Minibinder mutations against phosphoheptose isomerase

The binder covers a patch of phosphoheptose isomerase where two helices meet neighboring loops and strands, a surface that mixes hydrophobic side chains with lysines, asparagines and an aspartate.

Target sequence: MKEIIKESINLKNNLLDDDELISNILKAVNVIVSSIKLGKKLLIAGNGGSAADSQHIAAELIGRLNIKDRNPIPAIALTTDSSILTAVSNDFGFEFVFEKQLQALANPGDVFLVISTSGNSINLINAVKKSKNLGIISIALLGKDGGILKDLVDIPIIVKHDNTQRIQEAHILIEHIICELVEQRISLIQL

Starting binder, 65 residues: MEEAIRAVQRGELTDDNMRFIVARIDPADGVPNPAYRRLLRLFADGEPIPEDLKREMVAFLRSLQ

Backbone model:
């Protein structure tokens, strides 16, 4: 039990020395803030625990994080409508569940955030490939070696670790950092 | 339109210029996605627009007139 806690601590300490990761987090914040300033939105997708993370991010942005009286920041998790997920899976295949929603909902200037500990989920790969034709920028929160997605997205953020649960712990930290910085930047514009 | 083209040529895009450009993009019209996505990233980072990108974006905007 204590070794699991220590592993999580050590992983987060390693993030402090990962200059590329830190730089790409800031680039992600810049792109999201710019998109919101242009009247656009954030679309978010992931599988399993990363699907829960997707709606967590949407809640932080639409609701609030630290700033009580700010306007909602537009975000949509593509992971929550069970009717869409089952219909697309049934009629077209599970590999299209995020691509179909992106095609229907994205507008030029939107941002697409994918969350994948492996970087190899086919439904996310398909959605990222589609996003290139929609005039939107893609960001990925990844783990391990970044998988296929690291080479497909515009901004890869890779937590270099092998254990899915440890990666997800770091992902939620990074998600909160992104939400906090976006909230702060957007609230300054609204002054 | 002319103001947006001049802003691209000078490399001095404002939020209003970018809003104008984004509003004219229709995915059904074969959006020049690589150039447009590159412009979005450079604008978000406050970075200079390269001359090759300026030429490509000006040609695209003129094609919309």
């Amino acid at each position: 039990m204590k070794e699991i806690i220590k592993e999580s601590i050590n992983l987060k300490n390693n993030l402090l020395d990962d200059d590329e990761l830190i730089s790409n987090i800031l680039k992600a914040v810049n792109v999201i803030v710019s998109s919101i300033k242009l009247g656009k939105k954030l679309l978010i997708a992931g599988n399993g625990g990363s699907a829960a993370d997707s709606q967590h991010i949407a809640a932080e942005l639409i609701g609030r994080l630290n700033i009580k009286d700010r306007n909602p920041i537009p975000a949509i998790a593509l992971t929550t409508d069970s009717s869409i997920l089952t219909a697309v899976s049934n009629d077209f295949g599970f590999e299209f569940v995020f691509e179909k929603q992106l095609q229907a909902l994205a507008n030029p200037g939107d941002v697409f955030l994918v969350i994948s500990t492996s970087g190899n989920s086919i439904n996310l790969i398909n959605a990222v490939k589609k996003s290139k034709n929609l005039g939107i920028i893609s960001i990925a929160l990844l783990g391990k070696d970044g998988g296929i997605l690291k080479d497909l997205v515009d901004i890869p953020i890779i937590v270099k670790h092998d254990n899915t649960q440890r990666i997800q712990e770091a992902h939620i930290l990074i998600e909160h950092i992104i939400c906090e910085l976006v909230e702060q930047r957007i609230s300054l514009i609204q002054l | 339109m002319e103001e947006a083209i001049r802003a691209v040529q000078r490399g001095e895009l404002t939020d209003d210029n970018m809003r104008f450009i984004v509003a004219r993009i229709d995915p059904a019209d074969g959006v020049p996605n690589p150039a447009y996505r590159r412009l979005l990233r450079l604008f978000a980072d406050g970075e200079p627009i390269p001359e090759d990108l300026k030429r490509e974006m000006v040609a695209f905007l003129r094609s919309l007139q």

All structures here are computer models, and effects on binding are predicted from them rather than measured. Each round mutates the baseline, the best binder so far.

1. What happens with phenylalanine in place of Tyr36, in the binder's third helix? Prediction: Computed binding goes up sharply. The starting binder has no reliable placement, whereas this one settles with Phe36 against target Pro108 and Gly135. Losing the hydroxyl probably suits this largely nonpolar spot. This becomes the baseline.

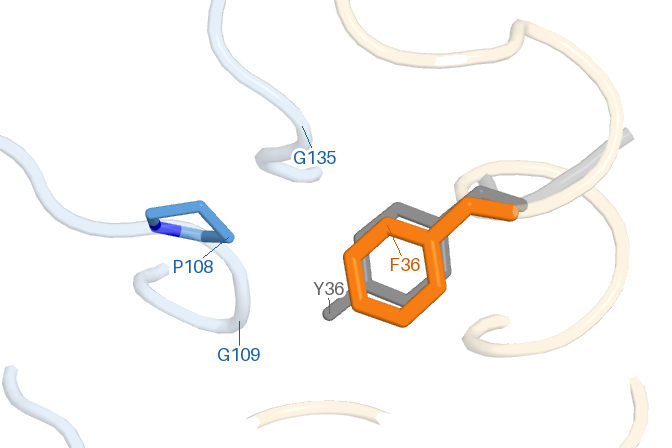
Phenylalanine (orange) in place of Tyr36 (gray), with target Pro108, Gly109 and Gly135 (blue). Dashes in these pictures mark polar contacts in a single prediction; some don't hold up in repeat predictions, and the text doesn't count them.

2. What about valine in place of Ile25, in a loop, and lysine in place of Phe43, in the third helix? Prediction: The variant is a far poorer predicted binder. Ile25 had rested on target Pro108, and Phe43 had grazed target Ser34 and Leu38; now no dependable binding arrangement emerges. Either the shorter loop side chain or the new charge could be responsible.

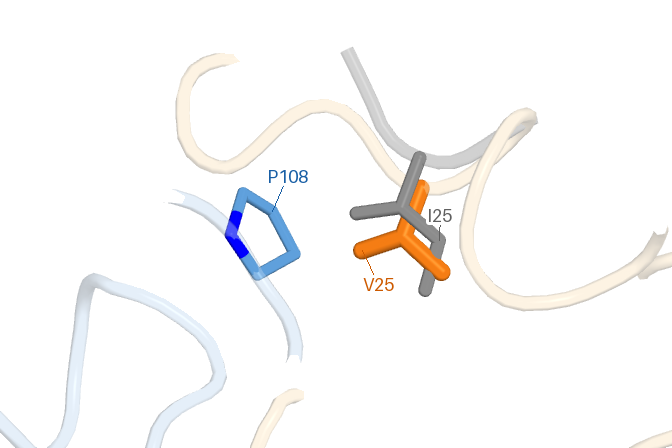
Valine in place of Ile25, with target Pro108.

3. How do arginine in place of Ile25 and valine in place of Phe43 fare? Prediction: Predicted affinity falls steeply, and the binder again cannot be placed with confidence. Arginine may be a poor partner for target Pro108, or the binder may need the bulk of Phe43 to support its own fold.

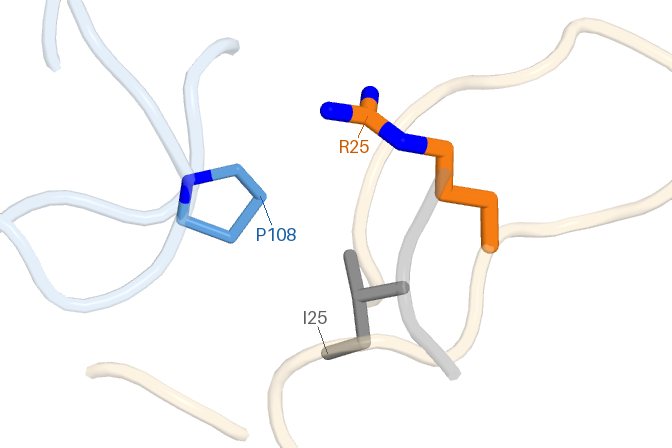
Arginine in place of Ile25, with target Pro108.

4. What follows from glutamine in place of Arg37 and proline in place of Arg41, both in the third helix? Prediction: The pair is predicted to diminish binding greatly, leaving the binder's position uncertain. Arg37 had formed a salt bridge with target Asp154 and a hydrogen bond to the backbone of target Ile136, while Arg41 had lain against target Ile137 and Asp154. Glutamine removes a charge and proline can distort a helix, so either may contribute.

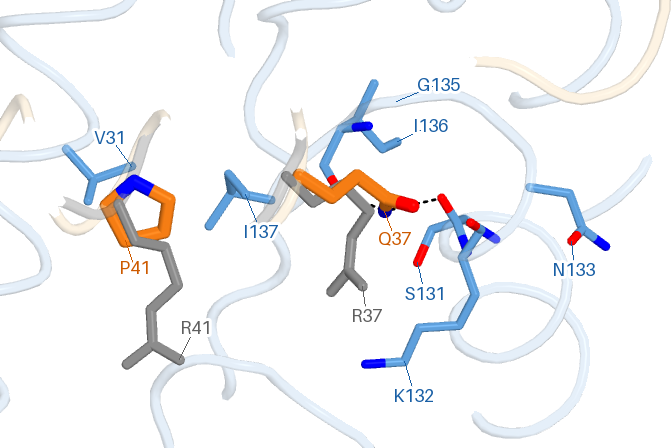
Glutamine in place of Arg37 and proline in place of Arg41, with target Lys132, Gly135, Ile136 and Ile137.

5. What do arginine in place of Pro34 and glutamine in place of Asp45 do in that helix? Prediction: Predicted affinity rises. Pro34 had no steady partner, but Arg34 hydrogen-bonds to target Asn133. Gln45 keeps the aspartate's hydrogen bond to target Asn30 and adds one to the backbone of target Lys27, plausibly helped by its length and donor amide. Elsewhere, binder Val22 and Asn33 gain packing as Phe36 loses it. Both mutations enter the baseline, their separate effects unknown.

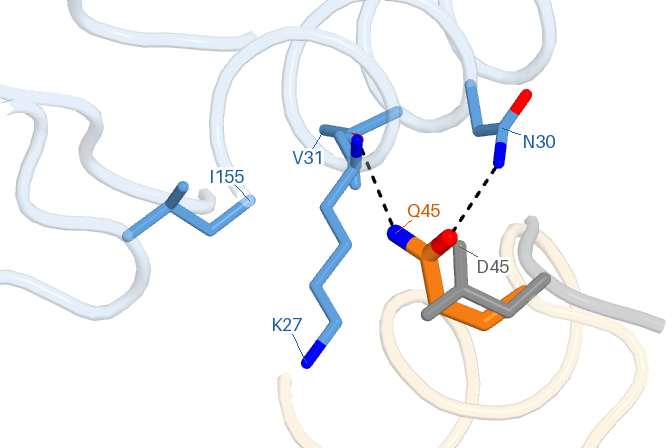
Glutamine in place of Asp45, with target Lys27, Asn30, Val31 and Ile155.

6. What comes of tyrosine in place of Arg41? Prediction: This is a better predicted binder. Arginine had contacted target Ile137 and made a salt bridge with target Asp154; tyrosine lies against target Ile155 instead. An aromatic ring on this hydrophobic strand residue appears to outweigh the lost charge pair. Tyr41 is carried forward.

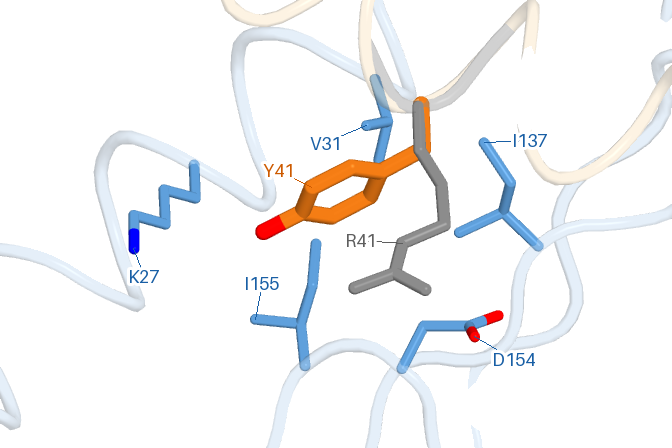
Tyrosine in place of Arg41, with target Ile137, Asp154 and Ile155.

7. How about lysine in place of Arg37 and isoleucine in place of Tyr41? Prediction: Computed binding is about the same. Lys37 preserves the salt bridge to target Asp154, and Ile41 trades target Ile155 for Ile137 and Asp154. Retaining a positive charge and a hydrophobic side chain may be enough. The baseline stands.

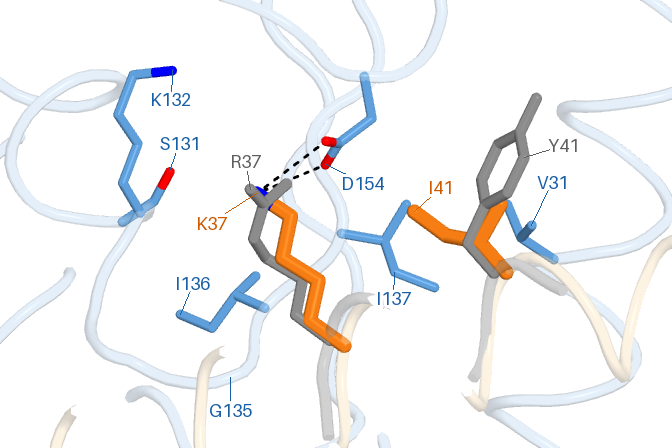
Lysine in place of Arg37 and isoleucine in place of Tyr41, with target Gly135, Ile136, Ile137 and Asp154.

8. What does phenylalanine in place of Ala44, in the third helix, do? Prediction: Predicted affinity hardly moves. Alanine had touched target Asn30 and Val31, while the ring spreads across a patch including target Val31, Ser34, Leu38 and Ile137. Binder Val22 and Asn33 lose contacts, which may offset the added packing. The baseline keeps alanine.

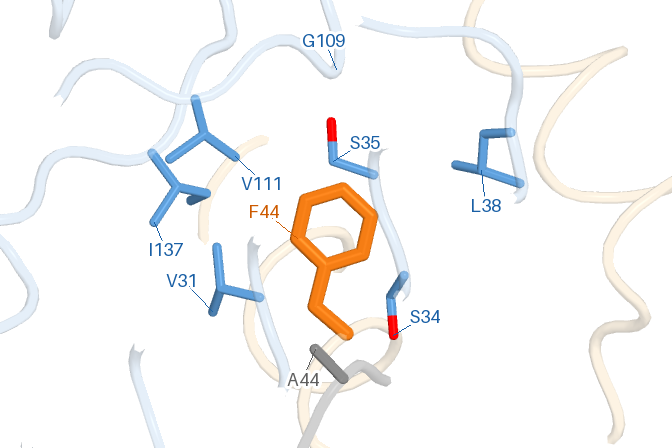
Phenylalanine in place of Ala44, with target Val31, Ser34, Leu38 and Ile137.

9. What if the third helix carries tyrosine in place of both Asn33 and Gln45? Prediction: Computed binding goes down sharply. The rings keep much the same neighbors, but hydrogen bonds to the target disappear: Asn33's to the Asn133 backbone, Gln45's to Asn30 and Arg34's to Asn133. Bulky rings may fit these polar sites badly, though neither mutation is tested alone.

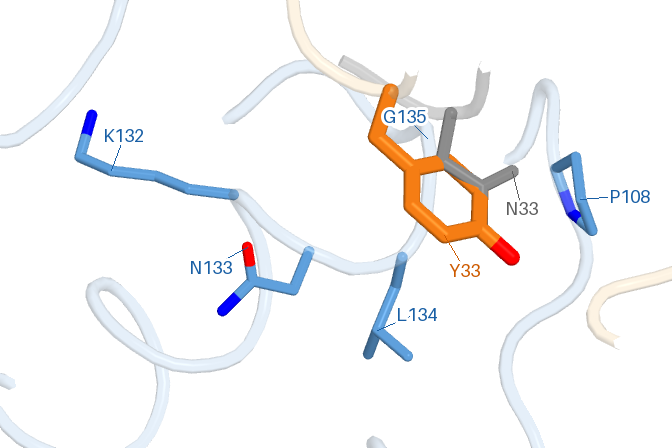
Tyrosine in place of Asn33, with target Asn133, Leu134 and Gly135.

10. How does phenylalanine in place of Val22, in the second helix, fare? Prediction: It makes a poorer predicted binder. Valine had sat against target Lys40 and Pro108; the ring keeps Pro108 but exchanges Lys40 for target Leu38 and Gly109. Binder Met18 loses its own contact with Leu38, which suggests crowding.

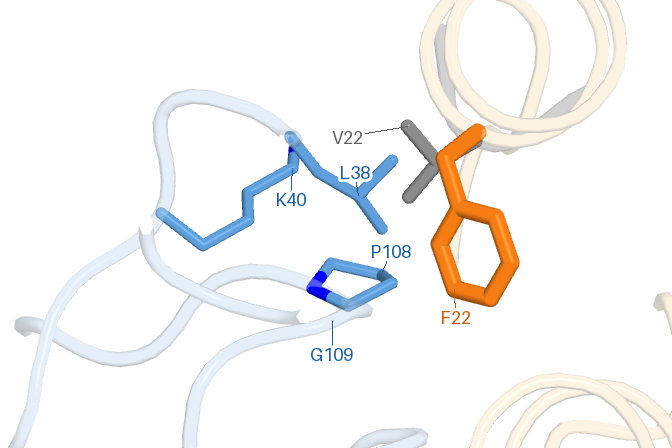
Phenylalanine in place of Val22, with target Leu38, Lys40, Pro108 and Gly109.

11. What about aspartate in place of Val22, with asparagine in place of Gly30 in the third helix? Prediction: Computed binding stays roughly level. Asp22 gives up packing against target Pro108 for a salt bridge with target Lys40. Binder Asn30 leans on target Asn133, which glycine had only brushed, while binder Met18 and Arg19 lose contacts. Gains and losses may cancel, and neither mutation is kept.

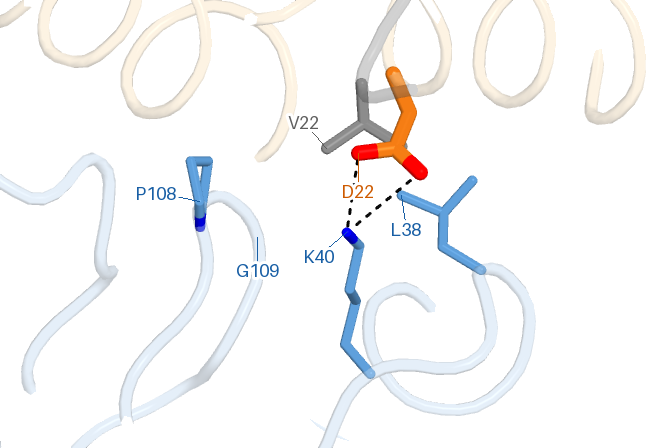
Aspartate in place of Val22, with target Leu38, Lys40 and Pro108.

12. And glutamate in place of Val22, on its own? Prediction: Predicted affinity falls. Glu22 also forms a salt bridge with target Lys40, but it leaves target Pro108, and binder Met18 comes off target Leu38. An exposed charge pair apparently does not repay the lost hydrophobic packing.

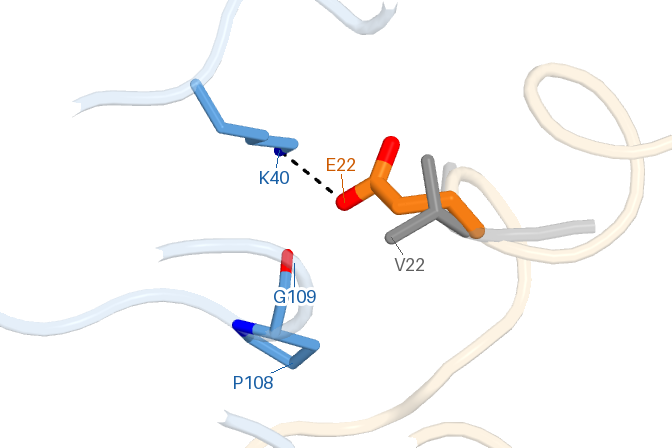
Glutamate in place of Val22, with target Lys40, Pro108 and Gly109.

13. What happens with threonine in place of Ala44? Prediction: Predicted binding is essentially unchanged. Threonine stays on target Val31 and swaps target Asn30 for Ser34. Together with the phenylalanine result, this suggests a tolerant position. Alanine remains in the baseline.

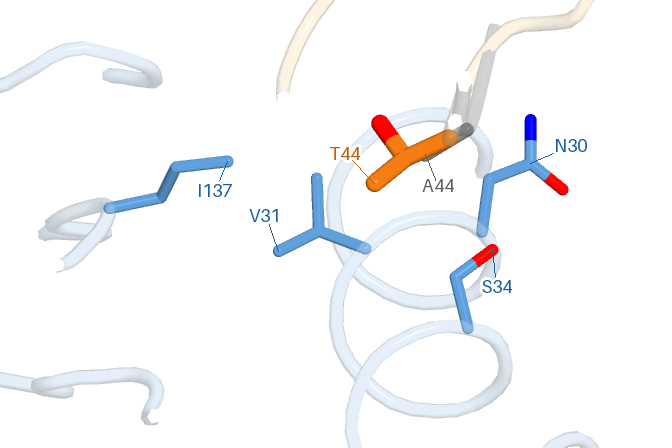
Threonine in place of Ala44, with target Asn30, Val31 and Ser34.

14. What results from proline in place of Ile25 and serine in place of Gln45? Prediction: The mutations are predicted to diminish binding greatly. Neither new residue holds a steady contact, so Ile25's packing against target Pro108 and Gln45's hydrogen bonds to target Lys27 and Asn30 are gone. Serine is probably too short, and proline may reshape the loop.

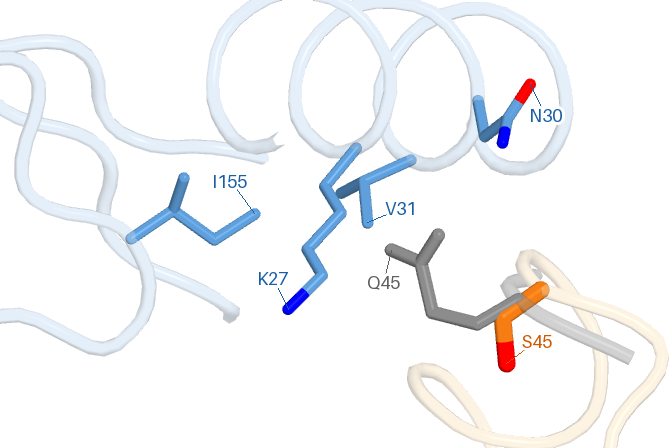
Serine in place of Gln45, with target Lys27 and Asn30.

15. How do isoleucine in place of Pro27, in the loop, and asparagine in place of Phe36 fare? Prediction: Computed binding goes down. Pro27 had rested on target Pro108, and Phe36 had lightly touched target Leu38, Gly109 and Gly135. Neither replacement keeps a stable contact. A looser loop or the loss of a hydrophobic ring could explain the drop.

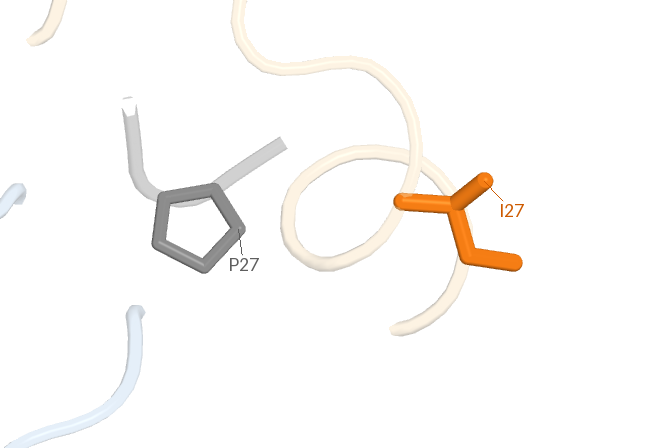
Isoleucine in place of Pro27, with the old binder superimposed on the new pose and no target residue near enough to draw.

16. What do lysine in place of Gly30 and alanine in place of Asn33 do? Prediction: Together they are predicted to boost binding. Lys30 lies against target Asn133, which glycine had scarcely reached. Ala33 keeps only target Leu134, giving up a hydrogen bond to the Asn133 backbone. The contacts explain little of the gain; both new residues favor helices and may steady this one. Both are kept.

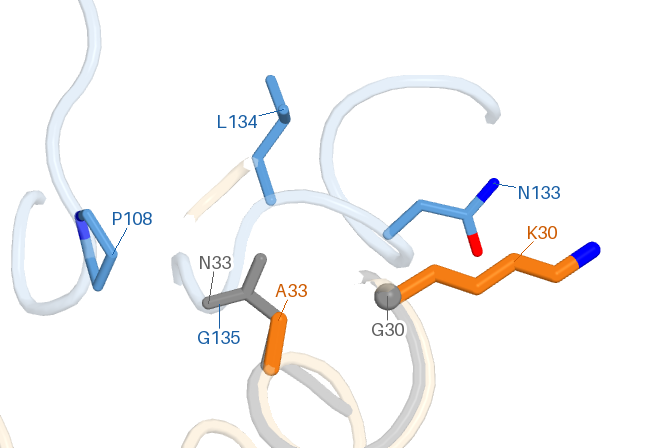
Lysine in place of Gly30 and alanine in place of Asn33, with target Asn133, Leu134 and Gly135.

The best design comes from round 16 and is a far better predicted binder than the start. Its new residues are Lys30, Ala33, Arg34, Phe36, Tyr41 and Gln45.

Final sequence: MEEAIRAVQRGELTDDNMRFIVARIDPADKVPARAFRRLLYLFAQGEPIPEDLKREMVAFLRSLQ

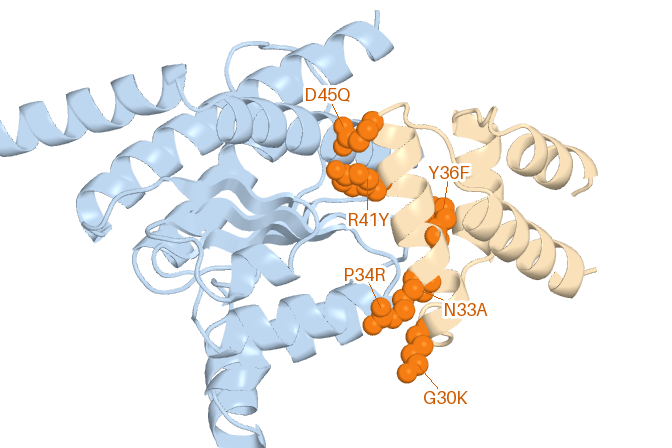
The final complex, with the target pale blue, the binder pale orange and side chains that differ from the start as orange spheres.

What does this target want? Along the binder's third helix, the predictions favor a positive charge at position 37 for target Asp154, a hydrophobic or aromatic side chain at 41 near target Ile155 and Ile137, and phenylalanine over tyrosine at 36. On evidence from paired mutations, they also favor glutamine at 45 for target Lys27 and Asn30, and lysine at 30, alanine at 33 and arginine at 34 around target Asn133 and Leu134. Position 44 accepts small or large side chains.

In the second helix and loop, they favor nonpolar Val22, Ile25 and Pro27 around target Pro108, with Met18 on target Leu38. They argue against phenylalanine or glutamate at 22. Less certainly, because the mutations come in pairs, they also argue against replacing Ile25, Pro27 or Phe43, and against tyrosine at 33, asparagine at 36, glutamine at 37, proline at 41, and serine or tyrosine at 45.